# Mutations in an antibody Fv against a Curtobacterium helix-turn-helix domain-containing protein

Target (residues unprefixed): MTVDAPMKTELPSPRLRRLLTLAETADALRKNESQLRWMIQQKTAPPHAKVGGRIYFDADLLAAWLDEQFEASA

Starting Fv (heavy chain H:, light chain L:, each numbered sequentially): VH: EVQLVESGGGLVQPGGSLRLSCAASGFKIILGPMHWVRQAPGKGLEWVASIEAYDGETYYADSVKGRFTISADTSKNTAYLQMNSLRAEDTAVYYCARIKNSPFDDGNTSLDYWGQGTLVTVSS VL: DIQMTQSPSSLSASVGDRVTITCRASQDIGNFLAWYQQKPGKAPKLLIYSASSLASGVPSRFSGSRSGTDFTLTISSLQPEDFATYYCQQFDIDTYKYTFGQGTKVEIK

In silico complex, binder last:
Amino acid sequence: MTVDAPMKTELPSPRLRRLLTLAETADALRKNESQLRWMIQQKTAPPHAKVGGRIYFDADLLAAWLDEQFEASA
Amino acid sequence: EVQLVESGGGLVQPGGSLRLSCAASGFKIILGPMHWVRQAPGKGLEWVASIEAYDGETYYADSVKGRFTISADTSKNTAYLQMNSLRAEDTAVYYCARIKNSPFDDGNTSLDYWGQGTLVTVSS
Amino acid sequence: DIQMTQSPSSLSASVGDRVTITCRASQDIGNFLAWYQQKPGKAPKLLIYSASSLASGVPSRFSGSRSGTDFTLTISSLQPEDFATYYCQQFDIDTYKYTFGQGTKVEIK
């Protein structure tokens, strides 16, 4: 992080808001898109939203969702 | 660790109202569905309602549709069941429950986590 | 709506016996079926999910199987701690509703 970077009021791009597409999320879950769409239909998929006819996942909520699967039971 | 704690049960007259709460810890309720399941004394289990907190979608058993409302407050990590127009047949222990979501267990729509229940008695 | 018919309603068996409990769905539900154990005064505990997958921490003497719309829970060698009521539960992918069977009470001599 550089303290000299200009401060701008520009809105972050969709990538900077940490949204993931269906394809990116499927890859992160080691699944193909059809498998992820099946999880959506079953109501077992991570939190998602449909925007302009496309499905997006919040990266932070996805990470939290995955953490529930890998939480240590030490 | 995951815990679900129900509260708000009690004795209420027919036609009355009651609100149950399910306080969740060890996970965020925005991440997966929450459910209410009830069991009348000496009887079997009956699913009552479900909510997906992240989009607000709700589903109800026909026996309670129009009388019960499931809701969630993600800031308090708590699900609720508002029960109106209560009848004697609504007398039961009410459990909240949740699916343990996993990308590795295709088709797992099973209620893996359960609270210990809260008793609702509807009696004159 | 999908109906689940569970049988028997009760049974008595000895320690070491093989016990079989069945649920029949009124229509094809795929593998969307689970089995639960419930002891008096306790919340249900998941045993089997997706018809045949063993839940974490559940002893291997429990198993589930499917033949069409008929589902079976088997306890291969009944133990004293298996005294409980068992429920099947289905999920309807078209309506997002859940239905439980009526339950099977298992009594140990």

All structures and binding effects are computed estimates, untested by experiment.

## Step 1: L to W at position H:31, F to S at position L:32

Predicted affinity (H:W31, L:S32): a large decline from the starting design. H:L31, in CDR-H1, nestles among target P47, L61, A64, W65 and E68, while L:F32, in CDR-L1, lies against W38 and Q42. The variant cannot be placed reliably. Tryptophan may crowd the first site, and serine may leave the second uncovered.

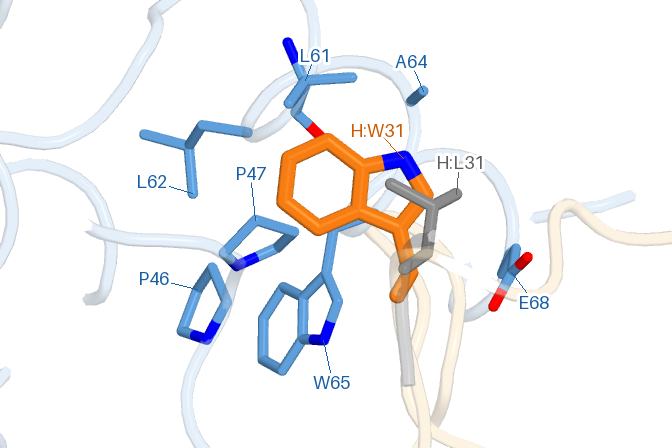
L to W at position H:31, overlaid on the earlier pose near P47, L61 and W65, with the old side chain gray, the new orange and the target blue. Here and below, any dashes link polar atoms that lie close in one sampled model; the description keeps to bonds found in a majority of the models.

## Step 2: L to S at position H:31, Y to S at position H:59

It would seem that the two serines leave predicted affinity far lower. No dependable pose emerges. Serine probably cannot fill leucine's largely nonpolar site or reach target K43, to which H:Y59 in CDR-H2 hydrogen-bonds.

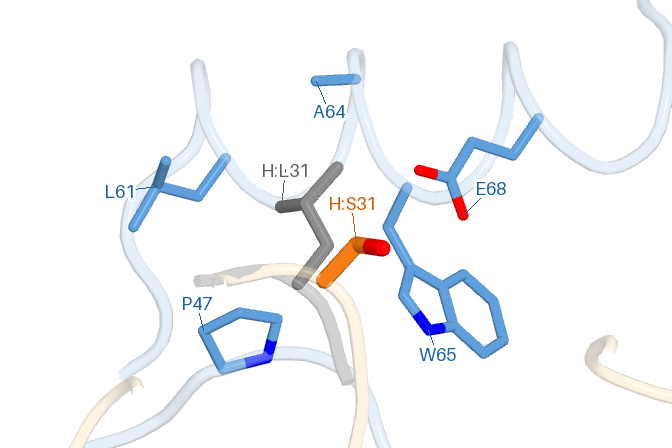
L to S at position H:31, overlaid on the earlier pose near P47, A64 and W65.

## Step 3: N to V at position H:101, F to Y at position L:91

Against the target, this variant is predicted to perform on par with the starting design. In CDR-H3, H:N101 contacts T44 and W65 and makes a backbone hydrogen bond to Q69; valine only grazes T44, and H:P103 loses L29. In CDR-L3, L:Y91 turns a glancing contact with Q42 into packing and a hydrogen bond to its backbone. Gains and losses may cancel, and neither mutation is kept.

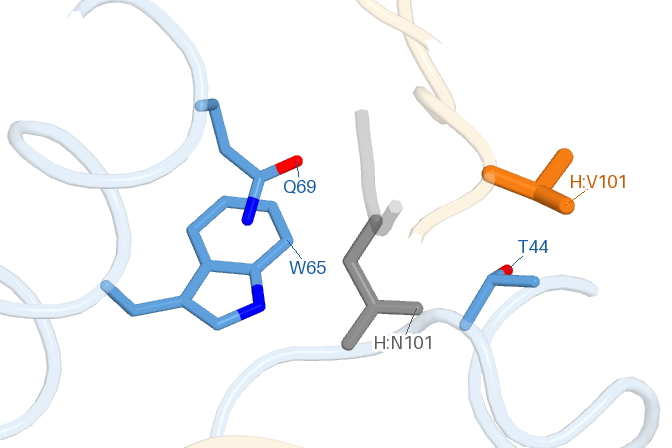
N to V at position H:101, with T44, W65 and Q69.

## Step 4: G to K at position H:107, F to Y at position L:32

Predicted affinity (H:K107, L:Y32): a decline from the starting design. H:G107 brushes Q42, and L:F32 rests on W38 and Q42. The new pose is uncertain. Losing glycine's flexibility could strain CDR-H3, or the added hydroxyl could fit poorly.

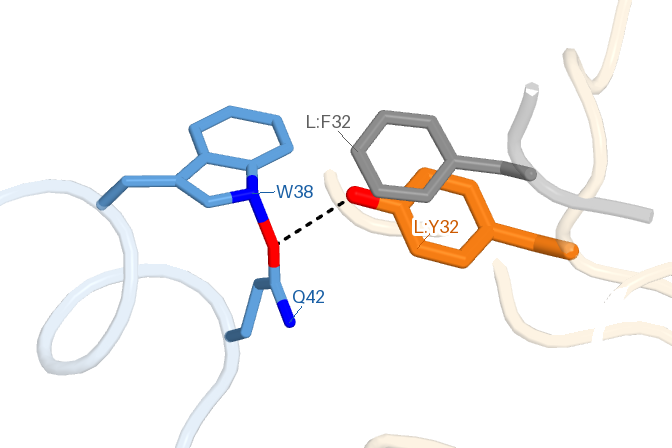
F to Y at position L:32, with W38 and Q42.

## Step 5: Y to R at position H:54, P to M at position H:103

It would seem that this pair leaves modeled affinity much lower. H:Y54, in CDR-H2, covers the target loop at P47 and H48, while H:P103 meets L29, W65 and Q69 and bonds to K31 through its backbone. No reliable pose remains, perhaps because flexible chains replace two rigid rings.

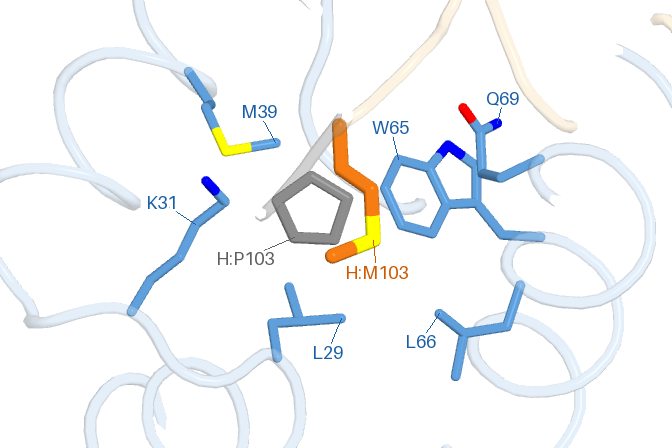
P to M at position H:103, with L29, K31, W65 and Q69.

## Step 6: L to R at position H:31, N to S at position H:108

Against the target, this variant is expected to perform far worse than the starting design. Its placement is unresolved. Because H:N108 only skims T44, the likelier cause is a charge entering the nonpolar site beside W65.

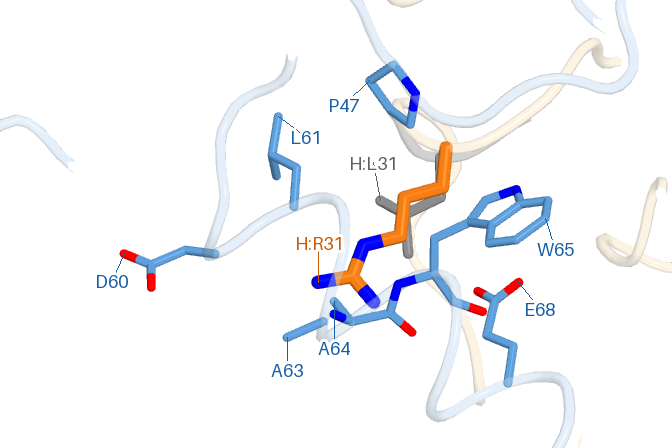
L to R at position H:31, overlaid on the earlier pose near L61, W65 and E68.

## Step 7: E to Q at position H:52, P to I at position H:103

Predicted affinity (H:Q52, H:I103): an improvement over the starting design. Glutamine gives up a CDR-H2 salt bridge to K43 and scarcely reaches it. Isoleucine retains proline's contacts and adds a backbone hydrogen bond to Q69, plausibly using the amide hydrogen that proline lacks. Their contributions cannot be separated, and both carry forward as the best design so far.

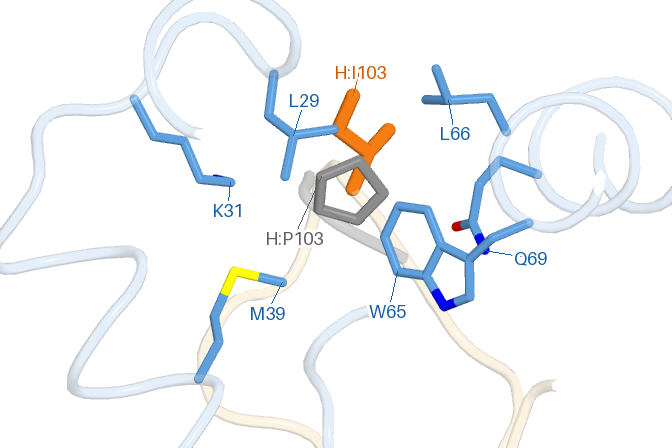
P to I at position H:103, with L29, K31, W65 and Q69.

## Step 8: P to Q at position H:33, Y to L at position H:54

It would seem that these mutations leave predicted affinity far below the best design so far. H:P33 lightly touches K43, and H:Y54 packs against P47 and H48, now also hydrogen-bonding to H48. The variant has no trustworthy pose. Proline may brace CDR-H1, and leucine lacks tyrosine's flat face.

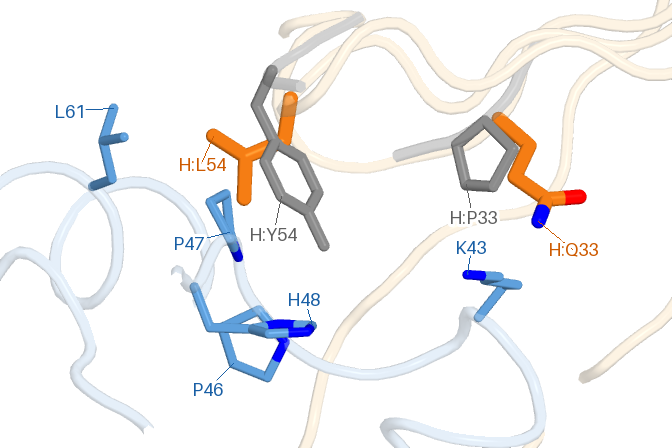
Y to L at position H:54 and P to Q at position H:33, overlaid on the earlier pose near K43, P47 and H48.

## Step 9: E to L at position H:57, S to D at position H:102

Against the target, this variant is predicted to fare much worse than the best design so far. H:E57 forms a salt bridge with K43, and the H:S102 backbone bonds to Q69. No convincing pose is found. With H:E52 already replaced, removing another acid may leave K43 poorly compensated, though aspartate could also disturb CDR-H3.

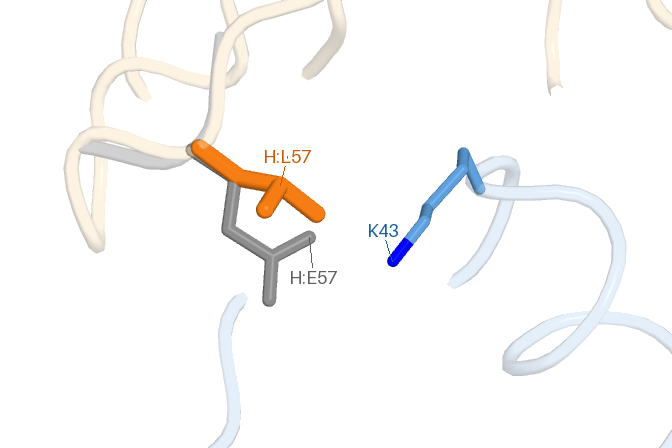
E to L at position H:57, overlaid on the earlier pose beside K43.

## Step 10: Y to F at position H:54, F to L at position H:104

Predicted affinity (H:F54, H:L104): an improvement over the best design so far. Phenylalanine still covers P47 and H48 without the hydrogen bond, suggesting that the ring matters more than the hydroxyl. H:F104 lay against F70, whereas leucine has no lasting contact. These losses do not explain the gain. Both mutations are kept.

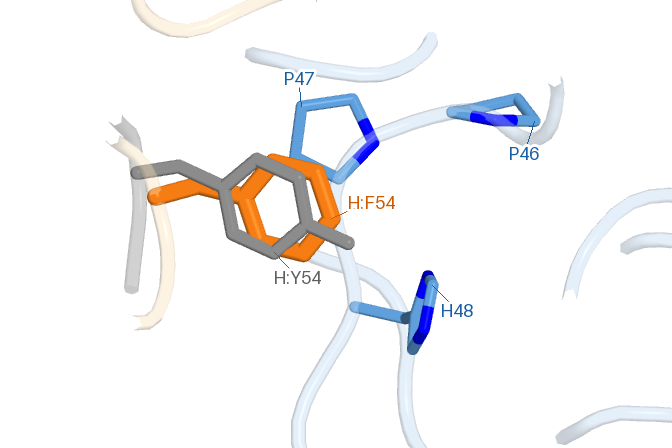
Y to F at position H:54, with P46, P47 and H48.

## Step 11: F to Y at position H:54, T to I at position H:109

It would seem that this pair leaves computed affinity below the best design so far. Tyrosine restores the bond to H48, and isoleucine contacts Q42 as threonine did, but H:D106 loses M39. A nonpolar side chain may suit the polar Q42 less well.

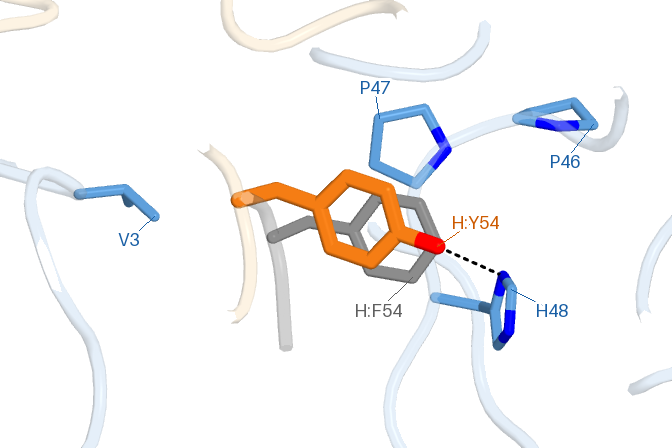
F to Y at position H:54, with P47 and H48.

## Step 12: N to K at position H:101, Y to R at position L:96

Against the target, this variant is predicted to perform far worse than the best design so far. Lysine trades W65 and the Q69 bond for T44, and H:I103 loses its bond to K31. In CDR-L3, arginine keeps tyrosine's K43 contact and bond to the Q41 backbone and adds packing on Q41, but its charge may repel K43.

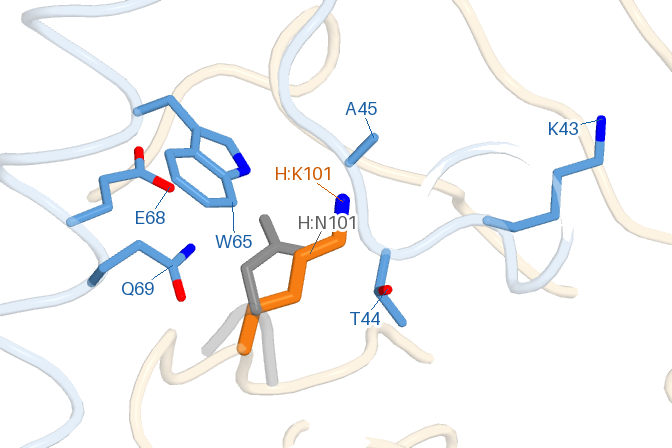
N to K at position H:101, with T44, W65 and Q69.

## Step 13: F to Y at position H:54, I to L at position H:103

Predicted affinity (H:Y54, H:L103): a decline from the best design so far. Leucine keeps W65 and both backbone bonds but packs against L29 instead of Q69, and H:Y59 stops packing against K43. The restored H48 bond again accompanies a decline, hinting that phenylalanine is preferable, although it is never tested alone.

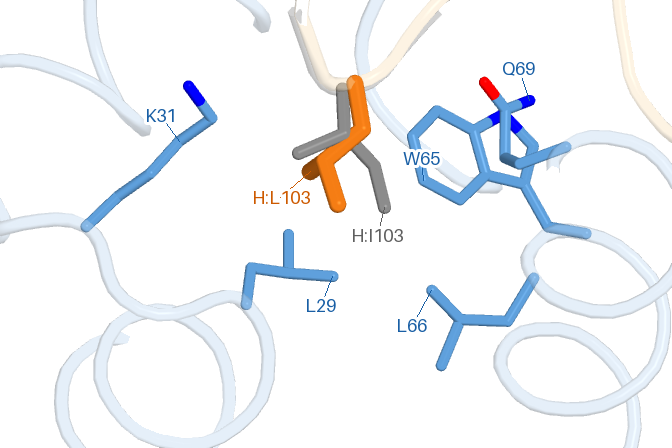
I to L at position H:103, with L29, K31, W65 and Q69.

## Step 14: L to F at position H:31, S to Q at position H:102

It would seem that these mutations leave modeled affinity below the best design so far. Both preserve their predecessors' contacts, and L:I93 gains W38. However, H:I30 loses L61, H:N101 loses W65 and H:D106 loses M39, so the added bulk may displace neighboring residues.

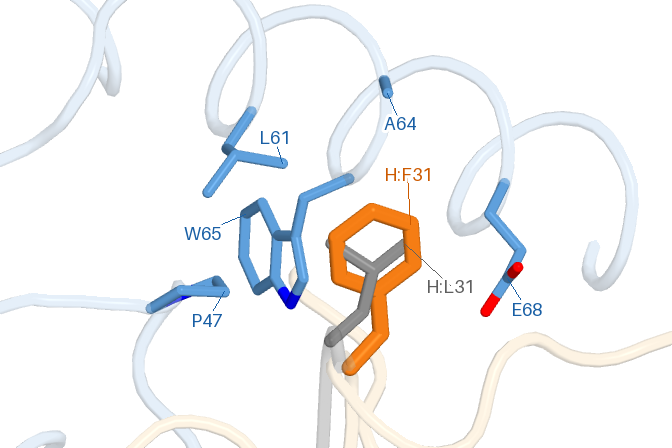
L to F at position H:31, with P47, L61, A64, W65 and E68.

## Step 15: F to V at position H:27, N to L at position H:101

Against the target, this variant is predicted to perform far better than the best design so far. Valine keeps the CDR-H1 contact with E68, although H:L31 loses its own. H:L101 gives up the Q69 hydrogen bond but packs along the helix at W65, E68 and Q69. Leucine may offer reach that valine lacked in step 3, without lysine's charge, though H:V27 could share the credit. Both are kept.

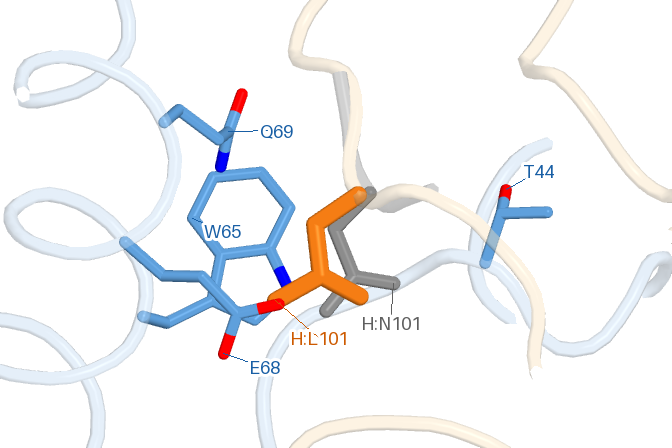
N to L at position H:101, with W65, E68 and Q69.

## Step 16: T to Q at position H:109, Y to N at position L:96

Predicted affinity (H:Q109, L:N96): a large decline from the best design so far. The binder shifts, and these positions leave Q41, Q42 and K43. Both new residues contact L16, with glutamine bonding to its backbone and asparagine to that of P14. Losing the tyrosine ring may remove an anchor for the earlier pose.

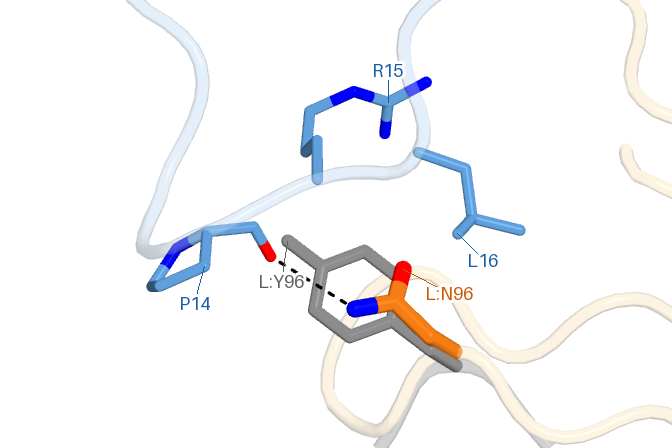
Y to N at position L:96, with the old binder overlaid on the new pose near P14, R15 and L16.

## The resulting design

The best design overall comes from step 15 and is predicted to bind far better than the start, with a confidently modeled interface. It carries H:V27, H:Q52, H:F54, H:L101, H:I103 and H:L104, and an unchanged light chain.

Sequence: VH: EVQLVESGGGLVQPGGSLRLSCAASGVKIILGPMHWVRQAPGKGLEWVASIQAFDGETYYADSVKGRFTISADTSKNTAYLQMNSLRAEDTAVYYCARIKLSILDDGNTSLDYWGQGTLVTVSS VL: DIQMTQSPSSLSASVGDRVTITCRASQDIGNFLAWYQQKPGKAPKLLIYSASSLASGVPSRFSGSRSGTDFTLTISSLQPEDFATYYCQQFDIDTYKYTFGQGTKVEIK

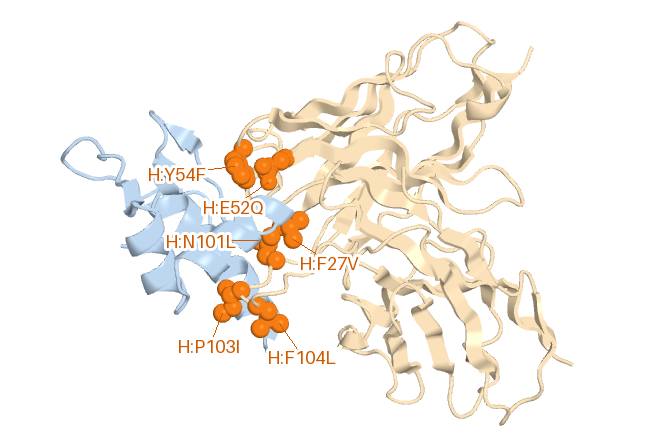
The final complex, with the target pale blue, the binder pale orange and side chains that differ from the start as orange spheres.

## What the target asks of a binder

Because the mutations come in pairs, preferences at single positions are inferences. The predictions favor medium-sized aliphatic side chains around target W65, namely H:L31, H:L101 and H:I103, with the last also making backbone bonds to K31 and Q69. They favor an aromatic ring over P47 and H48, preferably H:F54, along with L:F32 against W38 and L:Y96 against Q41 and K43. The small, polar H:T109 suits Q42. Complementary charges complete the modeled interface: H:E57 with K43, assisted by a hydrogen bond from H:Y59, H:R98 with E68, and H:D105 with K31.

The predictions discourage bulky, tiny or charged replacements at H:31, loss of the ring at H:54 or L:96, positive charge at H:101 or L:96, and removal of both acids near K43. Extra hydrogen bonds alone do not reliably raise predicted affinity.